Mutating a nanobody against a Halanaerobium adenylyltransferase

The target is D-glycero-beta-D-manno-heptose 1-phosphate adenylyltransferase from Halanaerobium.

Target sequence: MTAKIMQLDELKAQAKKDKAESELLVFTNGCFDILHVGHIRYLKKAAALGDKLILAVNSDSSVKSLKGEMRPFVPESERLEMLAALEMVDYLVSFAEIDATKLIREIEPQIYVKGGDYRIEDLPEAETVYNYGGKIVLVTEVKGKSTTNLIQKIKQSKNEK

Starting nanobody, numbered sequentially along the chain: QVQLQESGGGLVQAGGSLRLSCAASGTISSDDDMGWYRQAPGKEREFVATIDYAGSTFYADSVKGRFTISRDNAKNTVYLQMNSLKPEDTAVYYCAVLTIRRVGGRYEFGYWGQGTQVTVSS

The two are predicted to dock like this:
């Protein structure tokens, strides 16, 4: 396990220390199944909002609950290893819940980031963020750069043999 | 700098209504939401409602369906219409601009008004 990949208790302690040292913590979550340039651009925008970026990654079981039994294509441990290699990601944690509300409540990051295709009223995490005085930022996604689009391109190229 | 002034608080019977107003002086970024928070005696400040520059709203579950937030961007003013008031709504209500500021080497949440008292009697 790399130094960036943490258990929740480790991350809570690190976040408390960072806040005491006047670090602005940015938190985002997602599946990150098949990594693509849209993920990179998104994470760079999120990281630019503060000093440290926390990335919470859905466990394999959480992804199956959200996206069906055929997902994820990339196991949790490999997704975490790949994301740990990204320069803009400072801390990684995985979670089994269907949303990040528990993690956010425990960590209280100052900035919570989701993609611009979300509406705040549809975020289960939103009230929790607002209750501790955090800010929610919706960032623009890169259209056409998704795991689903990559899967479709792969399927199309095989069918055109 | 942003300064916030609340008005419209007071004493009201349970089941009644009040409308709070908050006027902001200074420049508010279109990226920053405005909102209402409240603090009852002996409790921590809690979230009530937010509204973004475009008019999209979000409410705490405890007030959903009873309270309505609105804003007038031309006047830099946010309102909270409070209907079907209950004694547990008794609190000091604070207007906020939801931004993160660095003050004295620390991050602080928002600009805040002085608060207005709402008391709901049974």
């Amino acid at each position: 396990m790399t130094a960036k990949i943490m258990q929740l208790d480790e991350l809570k302690a690190q976040a408390k220390k960072d806040k005491a040292e006047s670090e602005l913590l940015v938190f985002t979550n997602g599946c990150f199944d098949i990594l693509h340039v849209g993920h990179i651009r998104y994470l760079k925008k999120a990281a630019a909002l503060g000093d440290k970026l926390i990335l919470a990654v859905n466990s394999d079981s959480s992804v199956k609950s959200l996206k069906g039994e055929m997902r994820p294509f990339v196991p949790e441990s490999e997704r975490l290893e790949m994301l740990a290699a990204l320069e803009m990601v400072d801390y990684l944690v995985s979670f089994a819940e269907i949303d990040a509300t528990k993690l956010i409540r425990e960590i209280e990051p100052q900035i919570y980031v989701k993609g611009g295709d979300y509406r705040i009223e549809d975020l289960p995490e939103a009230e929790t963020v607002y209750n501790y005085g955090g800010k929610i930022v919706l960032v623009t996604e890169v259209k056409g750069k998704s795991t689903t689009n990559l899967i479709q391109k792969i399927k199309q190229s095989k069918n055109e043999k | 700098q942003v300064q916030l002034q609340e008005s419209g608080g007071g004493l009201v019977q349970a089941g009644g209504s009040l409308r709070l107003s908050c006027a902001a002086s200074g420049t508010i970024s279109s990226d920053d939401d405005m909102g209402w928070y409240r603090q009852a005696p002996g409790k921590e400040r809690e979230f009530v409602a937010t509204i973004d520059y475009a008019g999209s709203t979000f409410y705490a579950d405890s007030v959903k369906g009873r309270f309505t937030i609105s804003r007038d961007n031309a006047k830099n003013t946010v309102y909270l219409q409070m209907n079907s008031l209950k004694p547990e709504d008794t609190a000091v209500y604070y207007c906020a601009v939801l931004t993160i500021r660095r003050v004295g080497g620390r991050y602080e949440f928002g600009y805040w008004g002085q608060g207005t008292q709402v008391t709901v009697s049974s």

Every structure and binding outcome here is a computed prediction, and nothing has been measured.

1. Q: Do D31G and Y107R weaken or strengthen the binder's predicted grip? A: They weaken it greatly, so the starting design remains the parent. In CDR1, D31 only grazes target K135, while in CDR3, Y107 lies against target S22, E23 and L24 and hydrogen-bonds to D51. Losing that ring may matter, but the candidate has no reliable pose and neither mutation can be singled out.

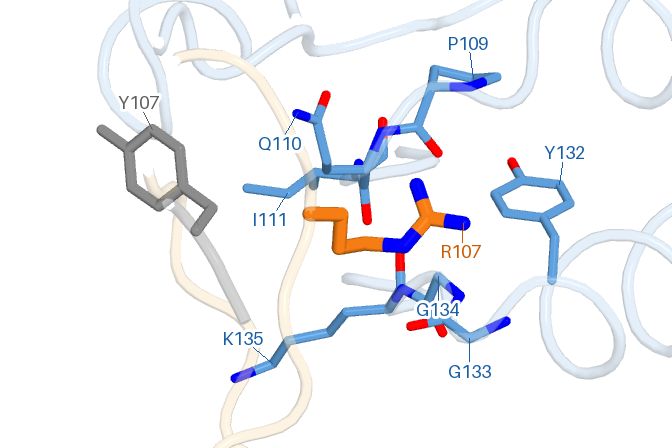
Y107R overlaid on the parent's pose near target Q110, I111 and G133, with the old side chain gray, the new one orange and target residues blue. Throughout, dashed lines are the polar contacts of just the one model drawn; some don't hold up in repeat predictions, and the text doesn't count them.

2. Q: Would ordering F109T give me a better predicted binder? A: Yes, and it becomes the parent. F109, in CDR3, rests on target G133, whereas the smaller threonine just brushes target L24. Binder D33 takes over D32's salt bridge to target K135, D31 gains a backbone hydrogen bond with K135, and R102 pairs with target D51. Binder I100 and Y107 lose contact with target Q110 and S22, respectively. Removing the ring plausibly lets the loops settle more favorably.

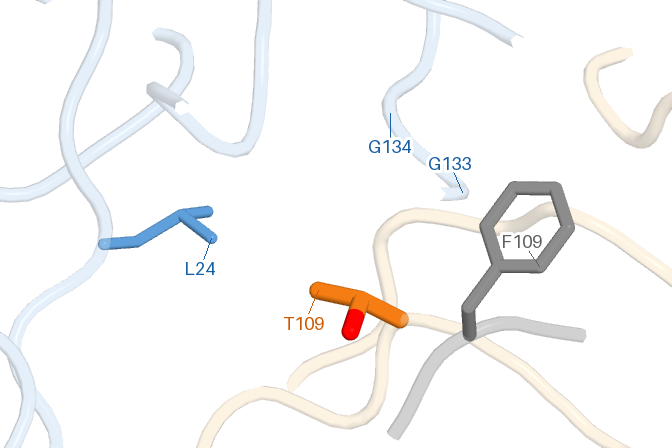
F109T with target L24, G133 and G134.

3. Q: Suppose someone swapped in D33Y and L98R. Would predicted binding be upgraded? A: No, a large downgrade. D33's salt bridge to target K135 and L98's contact with target Y130 both disappear. The binder docks differently, with Y33 against target K45 and A48, and R98 bonding to target G50 and D51. These new contacts evidently do not make up for the old ones.

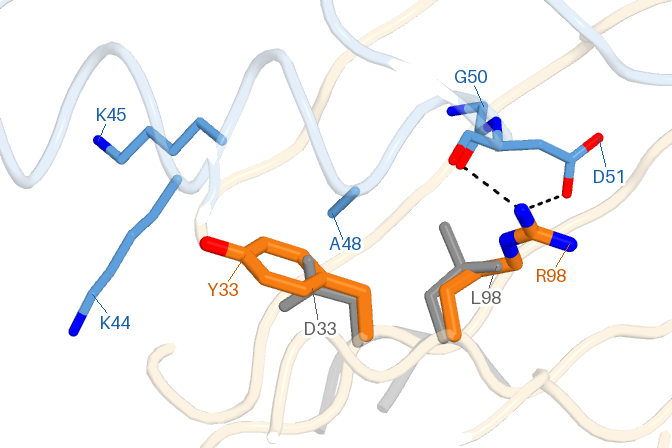
D33Y and L98R near target K45, A48, G50 and D51, with the parent overlaid on the candidate's pose.

4. Q: Is the predicted effect of D32W and T50F on affinity enhancing, neutral or detrimental? A: Strongly detrimental. D32 hardly reaches target K135, but T50, in CDR2, sits against target Y130. A phenylalanine there could crowd the tyrosine, although with two large rings added and no dependable pose, the cause stays open.

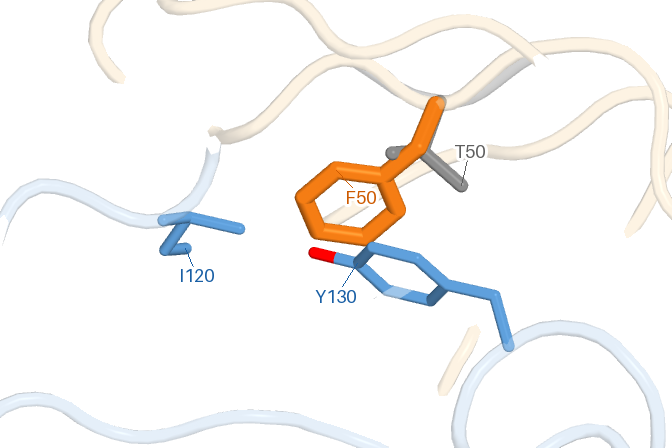
T50F overlaid on the parent's pose beside target I120 and Y130.

5. Q: Could you tell me whether L98Y weakens or strengthens the modelled grip? A: It weakens it. The CDR3 leucine touches target Y130, while the tyrosine lies along target G133, G134 and K135 and hydrogen-bonds to the Q110 backbone. Meanwhile, binder Y37 stops packing against target Y130, and I100 leaves target K135. The ring seems to win its contacts at its neighbors' expense.

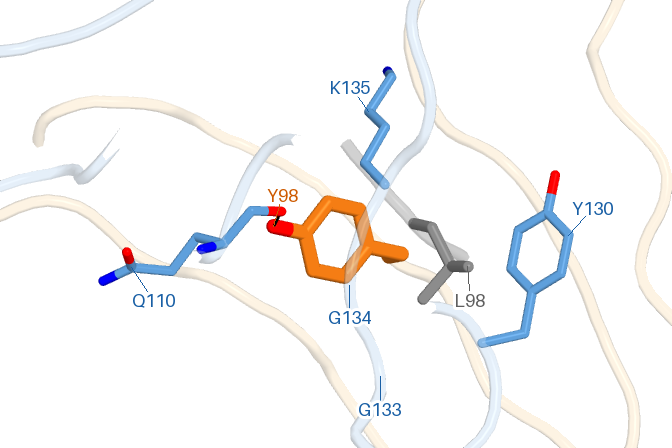
L98Y with target Q110, Y130 and G133 to K135.

6. Q: Would ordering D31E and Y107L give me a binder predicted to be better? A: Yes, and both mutations pass into the new parent. E31 keeps the backbone hydrogen bond with target K135. Y107 contacts target L24 and D51, and leucine keeps L24 while exchanging D51 for S22. Binder I100 regains target Q110, though D33 loses its salt bridge. Leucine may fit the nonpolar L24 more neatly, but the credit belongs to the pair.

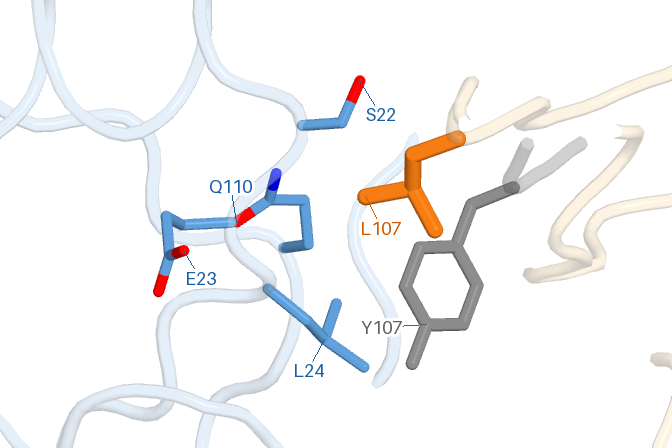
Y107L near target S22, L24 and Q110, with the parent overlaid on the candidate's pose.

7. Q: Suppose someone swapped in D32Q. Is that a predicted upgrade? A: No, a downgrade. Neither side chain makes lasting contact with the target from this CDR1 position, so the contacts offer no explanation. The lost negative charge, not far from target K135, is one possibility.

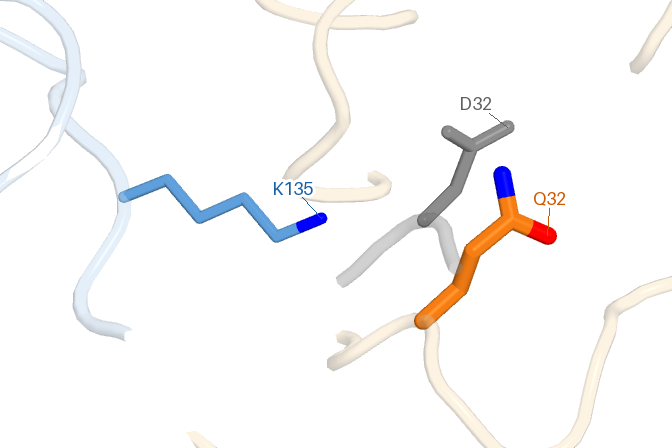
D32Q with target K135.

8. Q: How would you classify L98F and L107Y for computed affinity? A: Strongly detrimental. L98 only skims target G133, and phenylalanine adds just a faint touch on K135. The restored Y107 holds target L24 but not S22. Binder D33 recovers its salt bridge to target K135 and I100 loses target Q110, reversing the shifts of candidate 6. Bulk at 98 is a reasonable suspect given L98Y, but either ring could contribute.

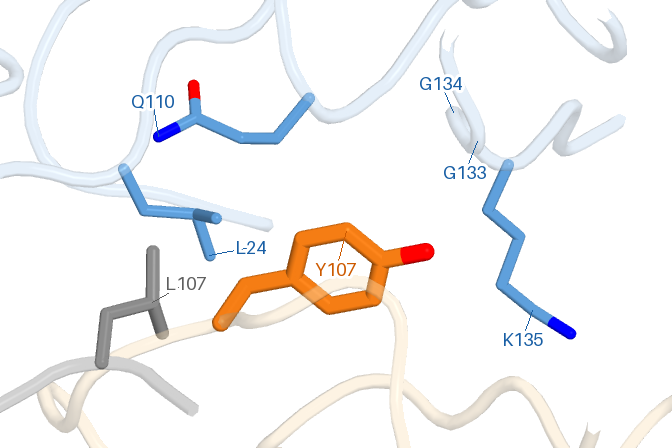
L107Y near target L24, Q110 and K135, with the parent overlaid on the candidate's pose.

9. Q: Do F58L and R102K loosen or tighten the expected grip? A: They loosen it greatly. F58, in CDR2, spans target I120, E121, A126, E127 and Y130, and leucine misses I120 and E127. In CDR3, lysine preserves arginine's hydrogen bond to the target S22 backbone and its salt bridge to D51. That points toward the lost ring as the cause, which new contacts from binder D33 to target Y130 and binder F47 to target E127 do not offset.

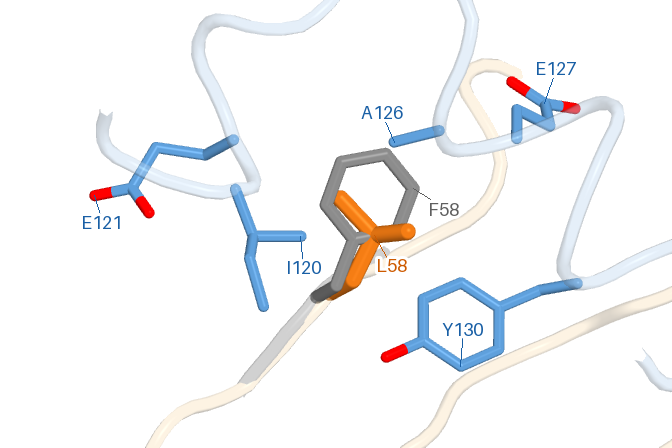
F58L with target I120, E121, A126, E127 and Y130.

10. Q: Would ordering R102W and L107V improve on the parent in the predictions? A: No, it gives a worse binder. Tryptophan scarcely meets target D51, giving up both the salt bridge and the hydrogen bond to target S22. The shorter valine keeps target L24 but also loses S22. Together they probably leave CDR3 less well anchored.

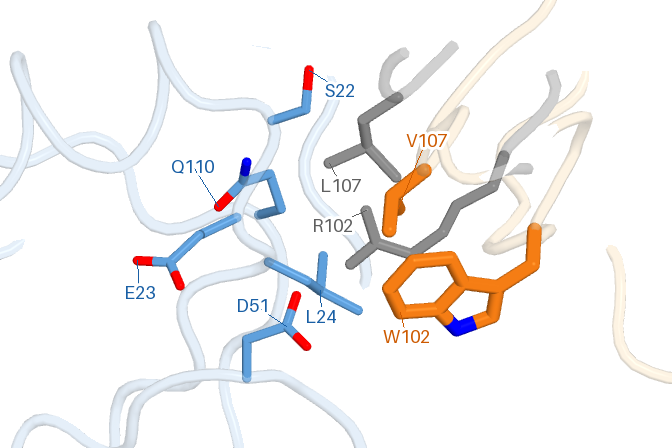
R102W and L107V with target S22, L24 and D51.

11. Q: Suppose someone swapped in I100L and L107K. Would modelled binding be upgraded? A: No, it is sharply downgraded. In the parent, I100 nestles among target L24, Q110, I111 and K135, and L107 covers S22 and L24. The candidate takes another pose, with L100 on target M88 and K107 bonding to the target's D51 backbone and D90 side chain. A charge may be unwelcome beside L24, as Y107R also suggests, though neither is tested alone.

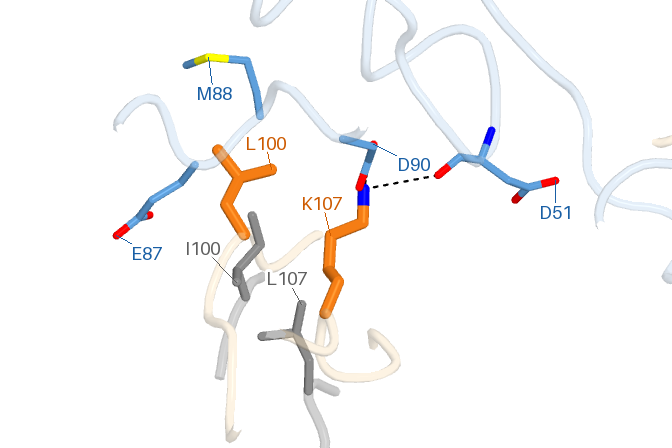
I100L and L107K near target D51, M88 and D90, with the parent overlaid on the candidate's pose.

12. Q: Is I100A enhancing, neutral or detrimental for predicted affinity? A: About neutral, and the parent stays. Alanine retains target I111 but drops L24, Q110 and K135. Binder L98 now settles against target Y130 and G133, which may compensate. A side chain with many contacts is not necessarily essential.

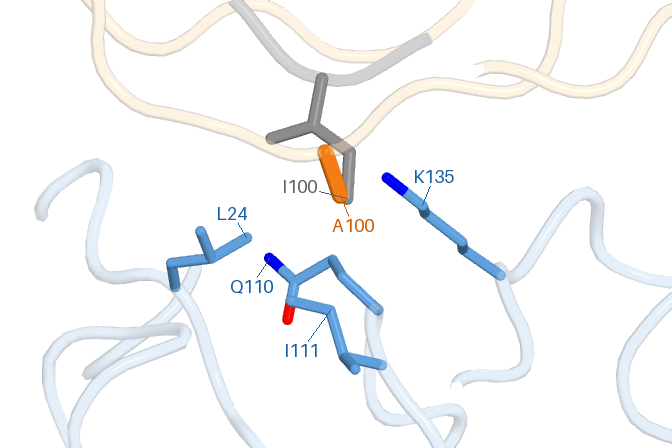
I100A with target L24, Q110, I111 and K135.

13. Q: Could you advise me whether D33N and L98I weaken or strengthen the computed grip? A: They strengthen it, and this candidate becomes the parent. N33, like D33, only grazes target Y130. Isoleucine sits against target G133, which leucine hardly reaches. Branching closer to the backbone may suit the flat surface of a glycine, though removing the charge at 33 could also help.

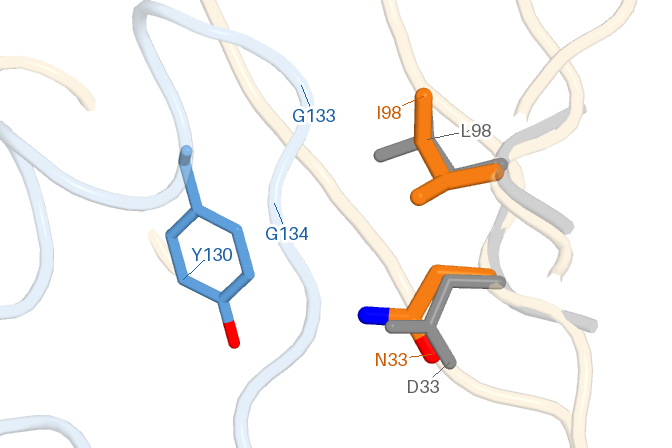
D33N and L98I with target Y130, G133 and G134.

14. Q: Would ordering I98R give me a better predicted binder than I have now? A: No, a much worse one. A compact nonpolar contact with target G133 is replaced by a long, charged side chain, and no credible pose emerges. The likely reading is that this spot has neither room for arginine nor a partner for its charge.

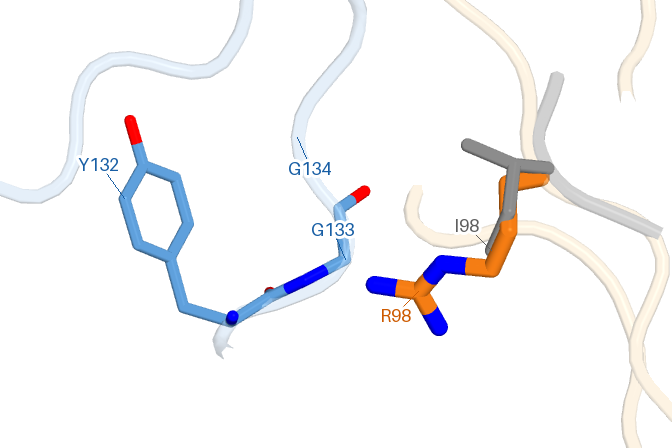
I98R overlaid on the parent's pose beside target Y132, G133 and G134.

15. Q: Suppose someone swapped in I98R together with L107W. Is an upgrade predicted? A: No, a large downgrade. The mutations replace the side chains resting on target G133 and on target S22 and L24, and the pose is again uncertain. I98R does comparable harm alone, so all we learn about tryptophan is that it does not rescue it.

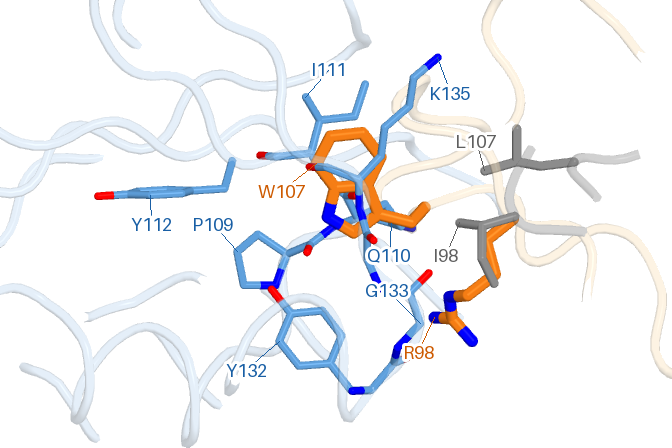
I98R and L107W overlaid on the parent's pose near target Q110, I111 and Y132 to K135.

16. Q: How would you classify the expected effect of F58Y and R102G on affinity? A: Strongly detrimental. Glycine removes the salt bridge to target D51, while tyrosine adds a hydroxyl to the ring that covers the patch around target Y130. The binder moves, putting Y58 on target K64 and E69 and G102 loosely by target T147 and T148. Both original footholds are lost, and the blame cannot be divided.

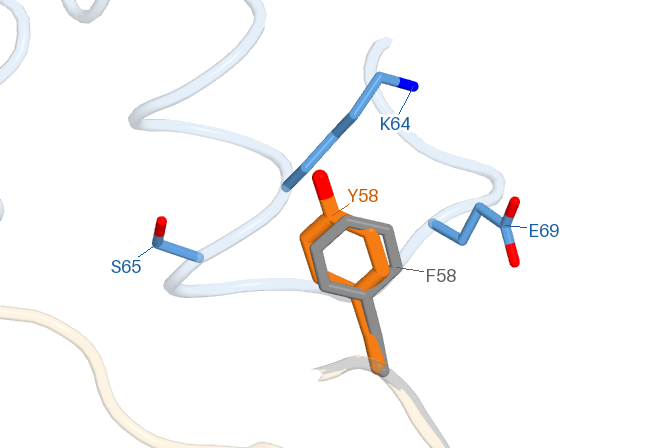
F58Y near target K64, S65 and E69, with the parent overlaid on the candidate's pose.

17. Q: Does F58I weaken or strengthen the predicted grip? A: It weakens it greatly. Isoleucine still touches target I120, E121 and Y130 but no longer reaches A126 or E127. This single mutation supports the reading of F58L: a branched aliphatic side chain seems unable to cover this helical surface as the phenyl ring does.

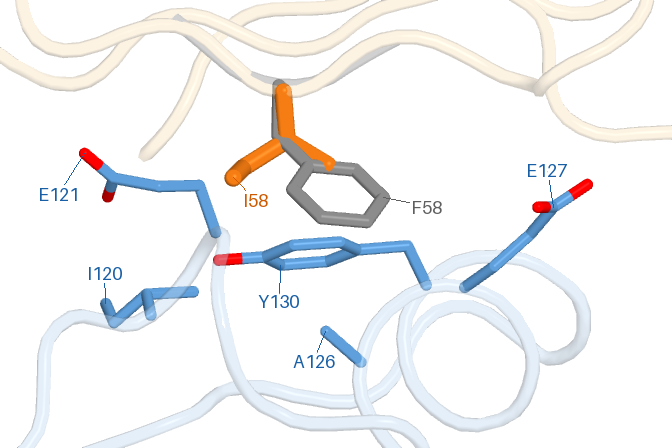
F58I with target I120, E121, A126, E127 and Y130.

18. Q: Would ordering E31R and T50K give me a better binder by prediction? A: No, a far worse one. E31's backbone hydrogen bond with target K135 and T50's contact with target Y130 vanish, the pose shifts, and neither new residue finds a stable partner. Arginine may be repelled by K135, and lysine may be too long and charged to sit on Y130, but the effects cannot be separated.

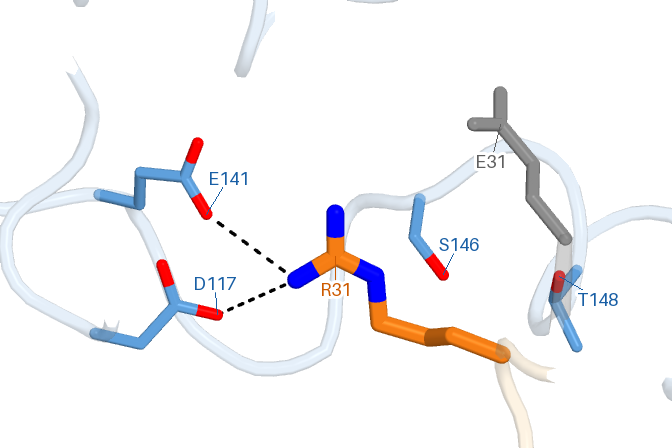
E31R near target D117, E141, S146 and T148, with the parent overlaid on the candidate's pose.

The best design overall is candidate 13, which carries D31E, D33N, L98I, Y107L and F109T. It is predicted to bind far better than the starting nanobody, with a confidently modelled interface.

Final sequence: QVQLQESGGGLVQAGGSLRLSCAASGTISSEDNMGWYRQAPGKEREFVATIDYAGSTFYADSVKGRFTISRDNAKNTVYLQMNSLKPEDTAVYYCAVITIRRVGGRLETGYWGQGTQVTVSS

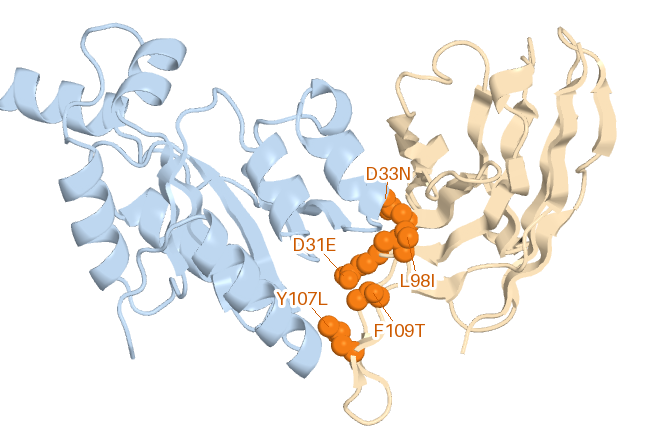
The final complex, with the target pale blue, the binder pale orange and the side chains that differ from the start as orange spheres.

The predictions favor a binder that covers the target's helical patch from I120 to N131. Phenylalanine at 58 is the clearest requirement, with a small T50 against target Y130. Framework Y37 and F47 contact target Y130 and N131, and D61 makes a backbone hydrogen bond with target E127 despite their like charges, though none of these three is tested by mutation.

In CDR3, the predictions favor a compact nonpolar side chain at 98 against target G133, threonine over phenylalanine at 109, and, on evidence from paired mutations, leucine at 107 on target L24 and arginine at 102 to reach target S22 and D51. Position 100 tolerates alanine. In CDR1, they favor keeping D32, with E31 beside target K135, while a salt bridge from 33 appears dispensable. They argue against rings or arginine at 98, aliphatic replacements at 58 and, more tentatively, bulk at 50 and positive charge at 31, 50 or 107.